The target is a quercetin dioxygenase-like cupin family protein from Methylococcales.

Target sequence: MLKIPTTGLITAALSTLFLAGPHTVFAEPKTGFNRTVLLEKKLELPSPSIDTKMIRVEFPPAFKTPWHTHEGPGPRYVVKGTLKVVEGGKTNTYSAGQVFWETGDLMSVENIGDNVAELIIFELAPTK

Starting antibody Fv, with its heavy (HC) and light (LC) chains each numbered sequentially: VH: QVQLQESGPGLVKPSQTLSLTCSFSGFIISDGKYEFGWIRQPSGKGLEWLAYISYNDYTEYNPSLKSRLTISKDTSKNQVSLKITSVTAADTAVYFCAREGGAYFLYWGQGTLVTVSS VL: DIQMTQSTSSLSASVGDRVTITCRASQRIRSNVAWYQQKPGKAVKLLIYYASNLQSGVPSRFSGSGSGTDYTLTISSLQQEDFATYFCQQIYKFPLTFGQGTKLEIK

In silico complex, binder last:
Amino acid sequence: MLKIPTTGLITAALSTLFLAGPHTVFAEPKTGFNRTVLLEKKLELPSPSIDTKMIRVEFPPAFKTPWHTHEGPGPRYVVKGTLKVVEGGKTNTYSAGQVFWETGDLMSVENIGDNVAELIIFELAPTK
Amino acid sequence: QVQLQESGPGLVKPSQTLSLTCSFSGFIISDGKYEFGWIRQPSGKGLEWLAYISYNDYTEYNPSLKSRLTISKDTSKNQVSLKITSVTAADTAVYFCAREGGAYFLYWGQGTLVTVSS
Amino acid sequence: DIQMTQSTSSLSASVGDRVTITCRASQRIRSNVAWYQQKPGKAVKLLIYYASNLQSGVPSRFSGSGSGTDYTLTISSLQQEDFATYFCQQIYKFPLTFGQGTKLEIK
């Protein structure tokens, strides 16, 4: 989503960061800088040193992961498709543009759509 | 009605391979995304998880026995199997198979006793 | 590996009693706990998953609670058929591990 170009002017320093929202139209941009919080989560860090990973995962139609853990918790962003996520006895469904938090606990993800789904994972793991 | 039944040799000599099968009634492995595990219980002791197999054949093993364990599925026979190589008296236990409901075990078999003795 | 400890191996009680069985994890497991009932000659039965969710078909006198490292199974009014061995299990990460069991006996 989005466009930053024209006005560009919004001081870059001001935004070290950015944006899924609703649908857009490709006209000359008239809106300036826009900031929408997609997820806000309090996390107690296990140490002052954290390894971070950003991982892209593609799910074929109907693919279900085995039960697995992650080294650390973190947000996940659905780029496209529809994913069913089971963690901690709870089942939730997320579609393109949605964000959810994973705790790192045993979990499974299933692509319940008819097309390839894509997920971006941020892992926030303790170093070593 | 979902039921699981273990089948095993009863008695196995040390150093041999223990082979166990789990047969199912009330469902067919290929009809869903079913996942399974094996658990054992030595006499008078607690439960010990052994192995997990996902519907797409991903496996996890108890690391204390990992090099000796193999879990597998046979969809044509509607069965899940476990092999334990190089058995010793420490492998004497009641062996259970189970179908997972998540990371927990939803349906269990009644167990089959295996004794390792010379 | 995560150790699950049931410090009481045997517990005596009478029909009608409120019974609490405890389980401690060697680390925080974020409510990733299941509870099972085992009777001789019968299939093991799932009672509780994710610390507090009651499995379908399990009587409502069974409940689970806890957080962090400390978890409990409670039977609010003990029935004759509840005399059995009870196990906790962590479902937080592999390898999956069980408590040693607590045998609930008639007083």

All structures and binding effects here are model predictions, and experiments might show something different.

## Candidate 1: HC Tyr52Pro

HC Tyr52Pro, in CDR-H2, is predicted to impair binding relative to the starting design, our first parent. Neither has a reliable pose, so contacts cannot explain the result. Proline removes an aromatic ring and constrains the backbone, and either could matter.

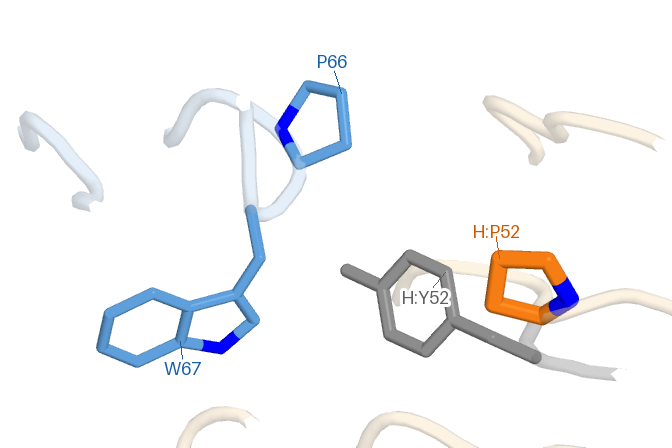
HC Tyr52Pro with target Pro66 and Trp67, showing the old side chain in gray, the new in orange and target residues in blue. Throughout, dashed lines are the polar contacts of just the one model drawn; the discussion ignores those that don't recur across predictions.

## Candidate 2: LC Phe94Leu

With LC Phe94Leu in CDR-L3, predicted affinity falls. Leucine stays hydrophobic but offers less flat surface than the ring. That may cost packing, though the docking is too uncertain to tell.

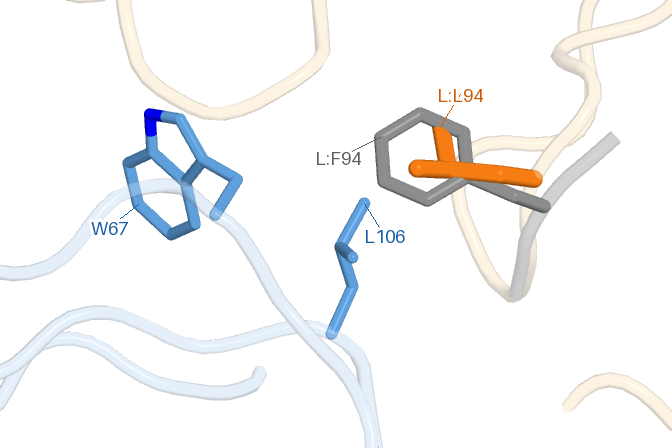
LC Phe94Leu with target Trp67 and Leu106.

## Candidate 3: LC Tyr50Leu

The CDR-L2 variant LC Tyr50Leu is expected to be a weaker binder. It gives up both a ring and a hydroxyl, and without a settled pose we cannot say which is missed.

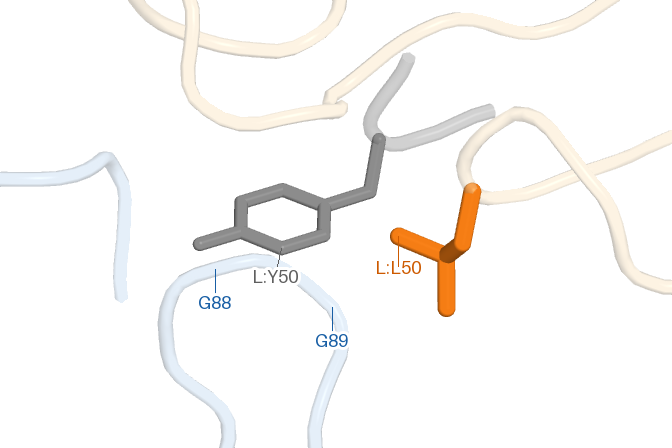
LC Tyr50Leu alongside target Gly88 and Gly89.

## Candidate 4: HC Gly102Tyr

HC Gly102Tyr, in CDR-H3, is predicted to be harmful. The loop may need glycine's flexibility or lack room for a ring, but its position on the target is unresolved.

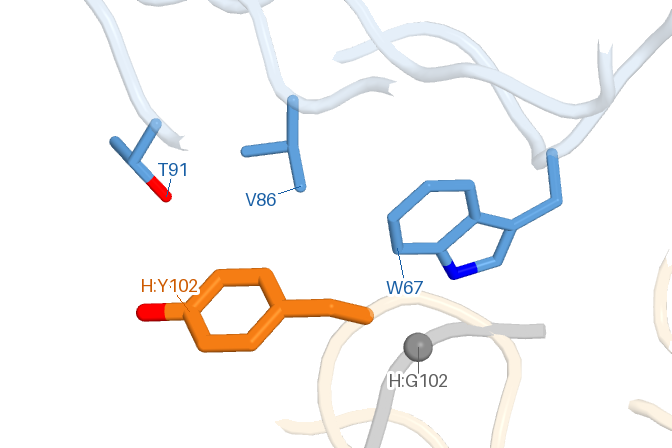
HC Gly102Tyr with target Trp67, Val86 and Thr91.

## Candidate 5: LC Leu96Tyr

The modelled interaction gets weaker with LC Leu96Tyr in CDR-L3. A larger, more polar side chain might fit poorly here, although there are no dependable contacts to check this against.

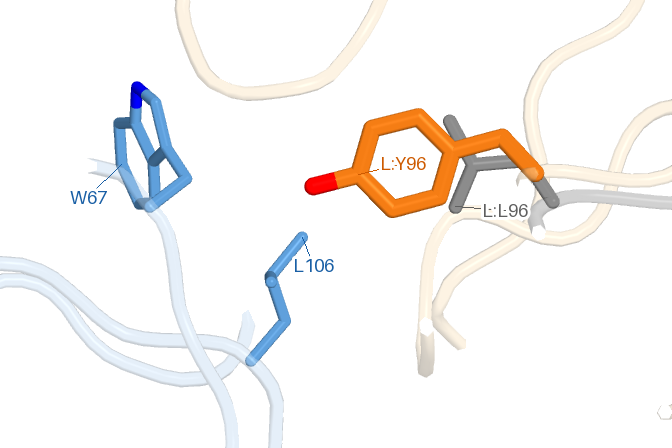
LC Leu96Tyr shown with target Trp67 and Leu106.

## Candidate 6: HC Asn56Trp

In CDR-H2, HC Asn56Trp is predicted to impair binding. A small polar amide becomes a bulky indole, and the complex stays too poorly defined to reveal a cause.

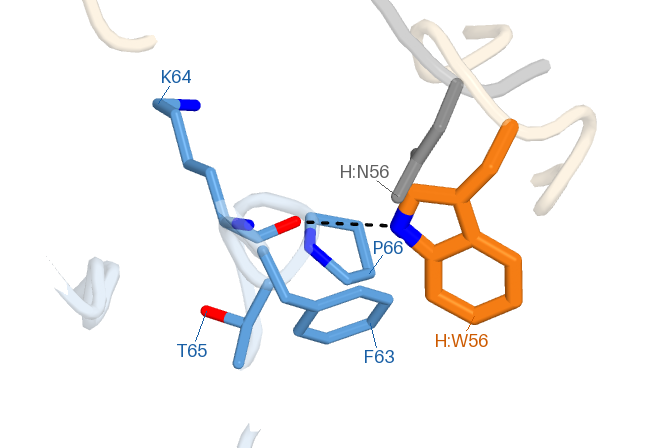
HC Asn56Trp with the target stretch from Phe63 to Pro66.

## Candidate 7: HC Lys33Leu

Predicted affinity falls with HC Lys33Leu in CDR-H1, so the starting design remains the parent. Losing the positive charge may be responsible, but neither version docks convincingly enough to identify a partner.

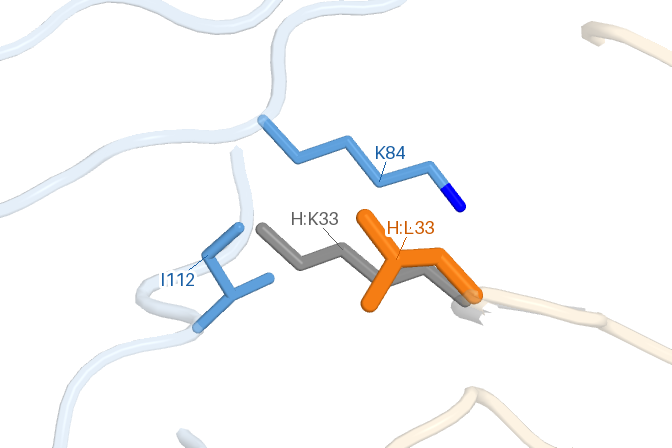
HC Lys33Leu with target Lys84 and Ile112, the old binder superimposed on the new pose.

## Candidate 8: LC Lys93Arg

LC Lys93Arg, in CDR-L3, is predicted to improve binding and is carried forward. The Fv now adopts a well-defined pose, yet LC Arg93 only grazes target Thr69, Gly104 and Leu106. Arginine keeps the charge and spreads it over a broader group, but such marginal contacts do not explain the gain.

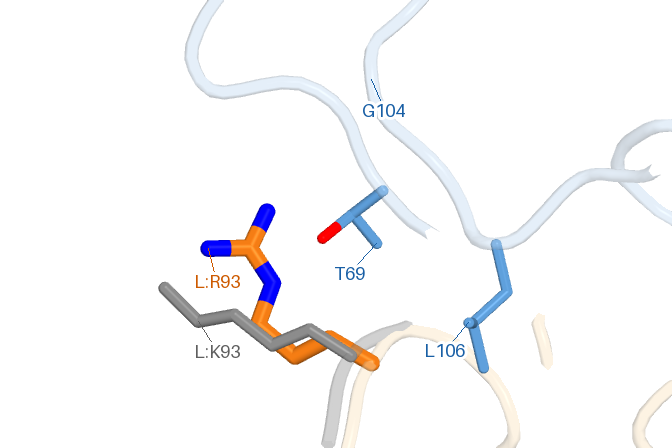
LC Lys93Arg with target Thr69, Gly104 and Leu106.

## Candidate 9: LC Tyr50Arg

Made on the new parent, LC Tyr50Arg is expected to be a much weaker binder. The CDR-L2 tyrosine lies against target Gly88 and Gly89, whereas the arginine variant has no reliable pose. Glycines leave their backbone exposed, which probably suits a flat ring better than either arginine or the earlier leucine.

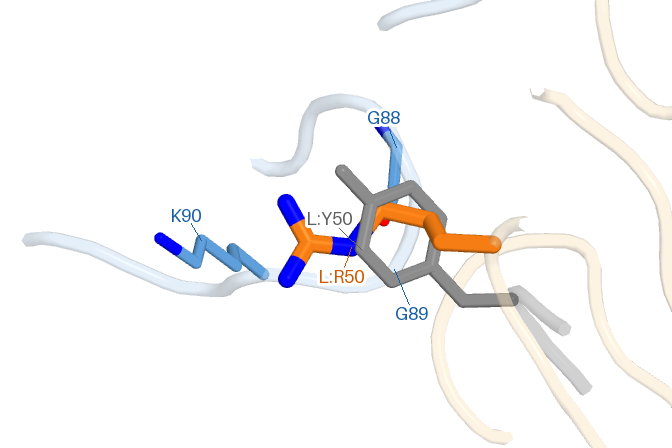
LC Tyr50Arg with target Gly88, Gly89 and Lys90.

## Candidate 10: HC Lys33Thr

With HC Lys33Thr in CDR-H1, predicted affinity falls sharply. The parent's lysine forms a salt bridge with target Glu110, hydrogen-bonds to the backbone of target Ala62, and rests against both and target Lys64. With threonine, the docking becomes uncertain. Reach and positive charge together seem important, which also fits the leucine result.

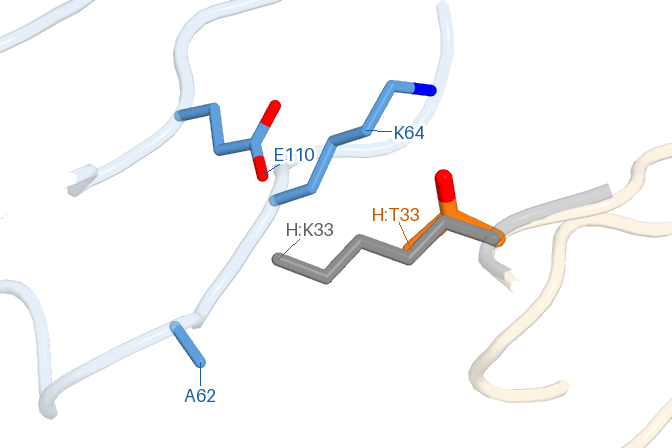
HC Lys33Thr with target Ala62, Lys64 and Glu110.

## Candidate 11: HC Ala103Lys

HC Ala103Lys, in CDR-H3, is predicted to be very harmful. Alanine nestles against target Trp67 and Leu106, and the defined pose disappears when lysine replaces it. This hydrophobic patch probably cannot accommodate a long, charged side chain.

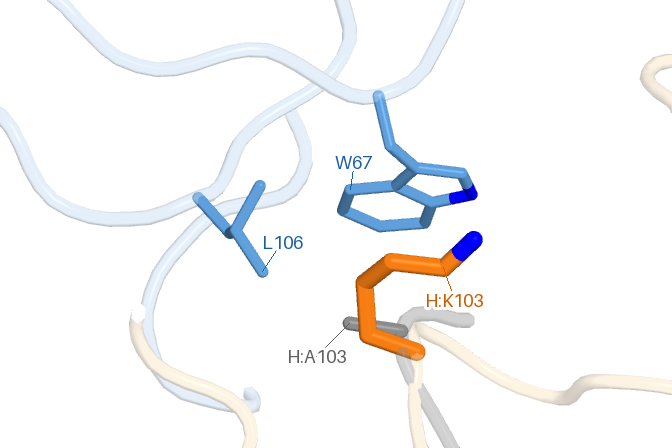
HC Ala103Lys alongside target Trp67 and Leu106.

## Candidate 12: LC Asn32Tyr

The modelled interaction gets far weaker with LC Asn32Tyr in CDR-L1. Asparagine hydrogen-bonds to target Asp105, while the tyrosine variant cannot be placed with confidence. Tyrosine can also donate a hydrogen bond, but its hydroxyl sits much farther out, so the ring may crowd a site suited to a short amide.

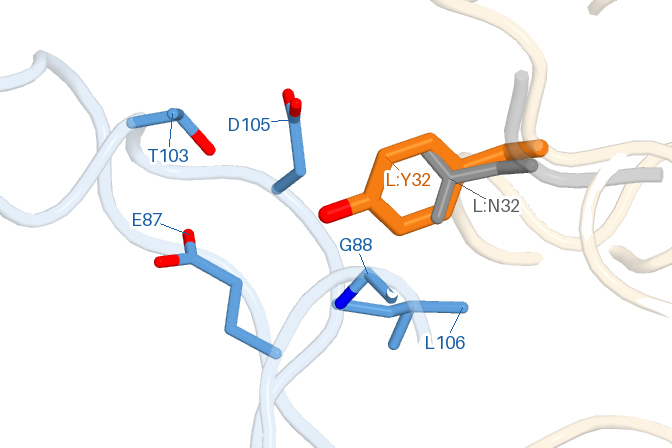
LC Asn32Tyr with target Glu87, Gly88, Thr103, Asp105 and Leu106.

## Candidate 13: LC Phe94Tyr

LC Phe94Tyr, in CDR-L3, is predicted to be harmless but brings no clear gain, so the parent stays. Phenylalanine touches target Trp67 and Leu106, and tyrosine keeps only the latter contact. Taken with the earlier leucine, this suggests that an aromatic ring matters more than that particular tryptophan contact.

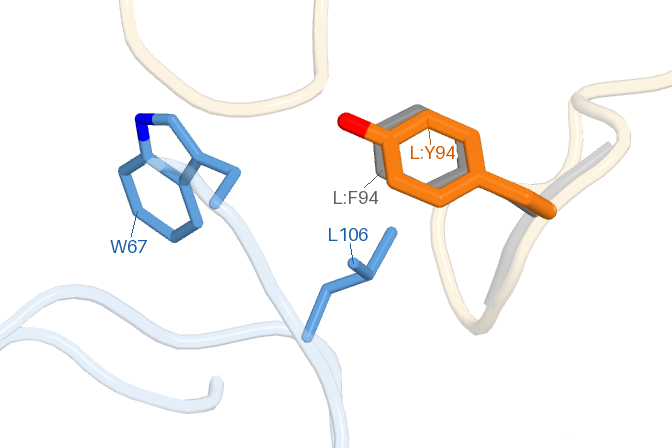
LC Phe94Tyr with target Trp67 and Leu106.

## Candidate 14: LC Tyr92Thr

Predicted affinity rises substantially with LC Tyr92Thr in CDR-L3, and this candidate becomes the parent. Both residues sit against target Asp105 and make a backbone-to-backbone hydrogen bond with target Leu106. Nearby, LC Phe94 loses its contact with target Trp67, so the contacts do not account for the gain. Perhaps the compact, beta-branched threonine supports the same backbone pairing with less crowding.

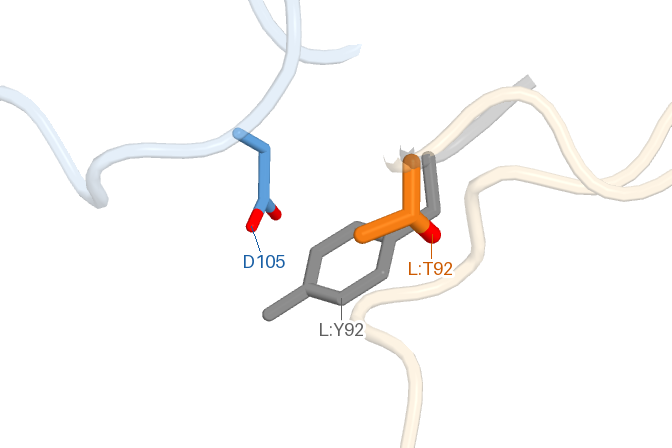
LC Tyr92Thr shown with target Asp105.

## Candidate 15: HC Tyr55Arg

HC Tyr55Arg, in CDR-H2, is predicted to impair binding. Tyrosine lies against target Lys64 and hydrogen-bonds to its backbone. Arginine keeps the packing but trades that bond for a salt bridge with target Glu110. Meanwhile, HC Lys33 loses its hydrogen bond to target Ala62 and its packing against target Lys64 and Glu110. The new charge may be competing with a lysine that already serves this site.

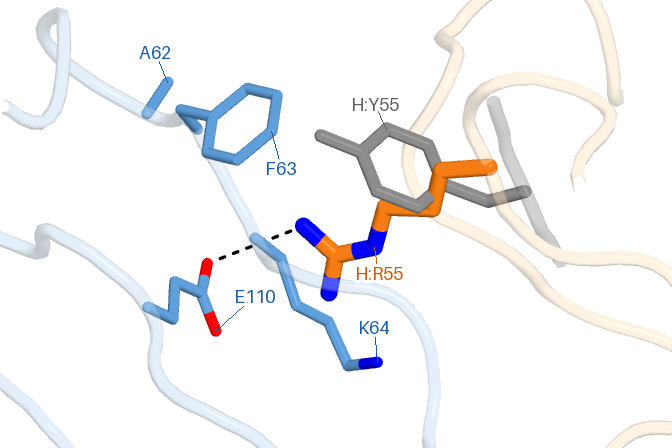
HC Tyr55Arg with target Ala62, Phe63, Lys64 and Glu110.

## Candidate 16: HC Tyr52His

The CDR-H2 variant HC Tyr52His is expected to be a far weaker binder. Tyrosine packs against target Pro66 and Trp67 and hydrogen-bonds to the tryptophan's backbone, whereas histidine holds no consistent contact. Other losses follow: target Lys64 no longer has its salt bridge with HC Glu35 or its backbone hydrogen bond with HC Asn56, and HC Lys33 stops packing against target Glu110. Tyrosine seems to anchor this region with a reach that neither histidine nor proline supplies.

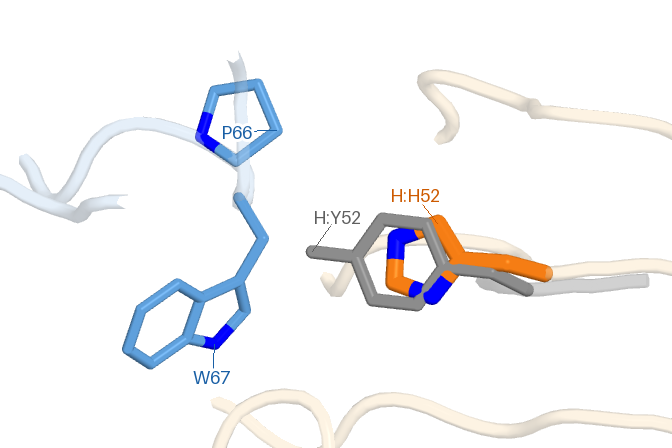
HC Tyr52His with target Pro66 and Trp67.

## Candidate 17: HC Ala103Pro

HC Ala103Pro, in CDR-H3, is predicted to be helpful and is kept. In this parent, alanine contacts only target Trp67, while proline reaches target Leu106 as well. LC Phe94 regains its contact with target Trp67, although HC Asn56 loses its hydrogen bond to the backbone of target Lys64. Unlike lysine, proline adds compact, uncharged bulk, which probably fills the patch better and may also stiffen the loop.

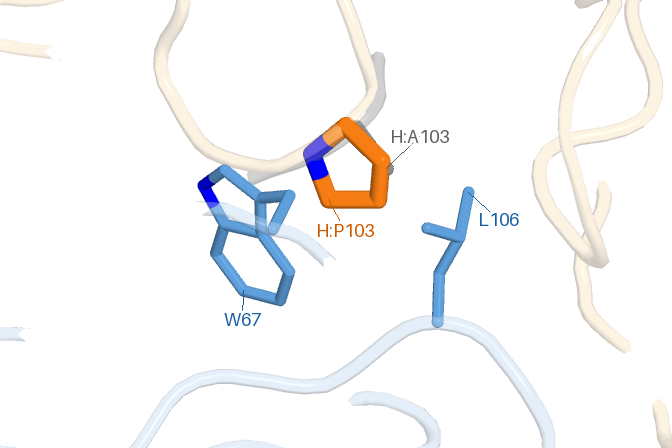
HC Ala103Pro with target Trp67 and Leu106.

## The final design and what the target favors

Candidate 17 ranks highest in the series. It combines LC Lys93Arg, LC Tyr92Thr and HC Ala103Pro, has a confidently modelled interface, and is expected to be a much stronger binder than the starting design.

Final sequence: VH: QVQLQESGPGLVKPSQTLSLTCSFSGFIISDGKYEFGWIRQPSGKGLEWLAYISYNDYTEYNPSLKSRLTISKDTSKNQVSLKITSVTAADTAVYFCAREGGPYFLYWGQGTLVTVSS VL: DIQMTQSTSSLSASVGDRVTITCRASQRIRSNVAWYQQKPGKAVKLLIYYASNLQSGVPSRFSGSGSGTDYTLTISSLQQEDFATYFCQQITRFPLTFGQGTKLEIK

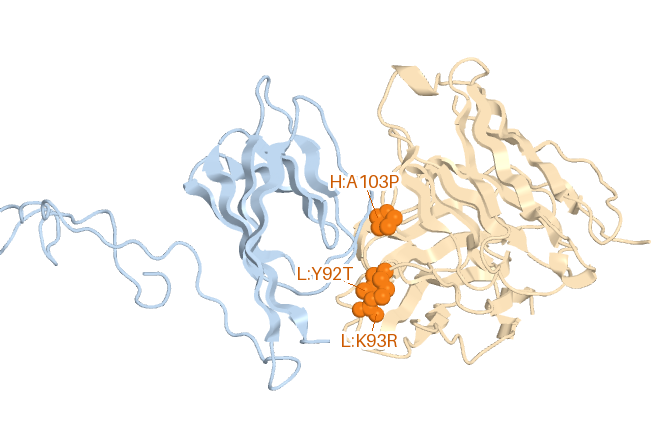
The final complex, with the target in pale blue, the binder in pale orange and side chains that differ from the start as orange spheres.

The predictions favor aromatic or compact nonpolar side chains against target Pro66, Trp67 and Leu106. HC Tyr52 covers the first two, with HC Ser54 and HC Tyr58 also touching the proline. HC Pro103 and LC Phe94 cover the last two, and tyrosine was tolerated at LC 94 in an earlier parent. The target's Gly88 and Gly89 also appear to prefer a ring, supplied by LC Tyr50.

Around this patch, the models favor well-placed polar partners. HC Lys33 pairs with target Glu110 and HC Glu35 with target Lys64, whose backbone hydrogen-bonds to HC Tyr55. Target Asp105 takes a salt bridge from LC Arg30 and a hydrogen bond from the short LC Asn32. Threonine is preferred over tyrosine at LC 92, where the backbone pairs with target Leu106, and arginine over lysine at LC 93, though contacts explain neither preference.

The predictions argue against replacing the rings at HC 52, LC 50 or LC 94 with smaller or nonaromatic side chains, removing the charge at HC 33, or adding positive charge at HC 55 or HC 103. They also disfavor large aromatics at HC 56, HC 102, LC 32 and LC 96.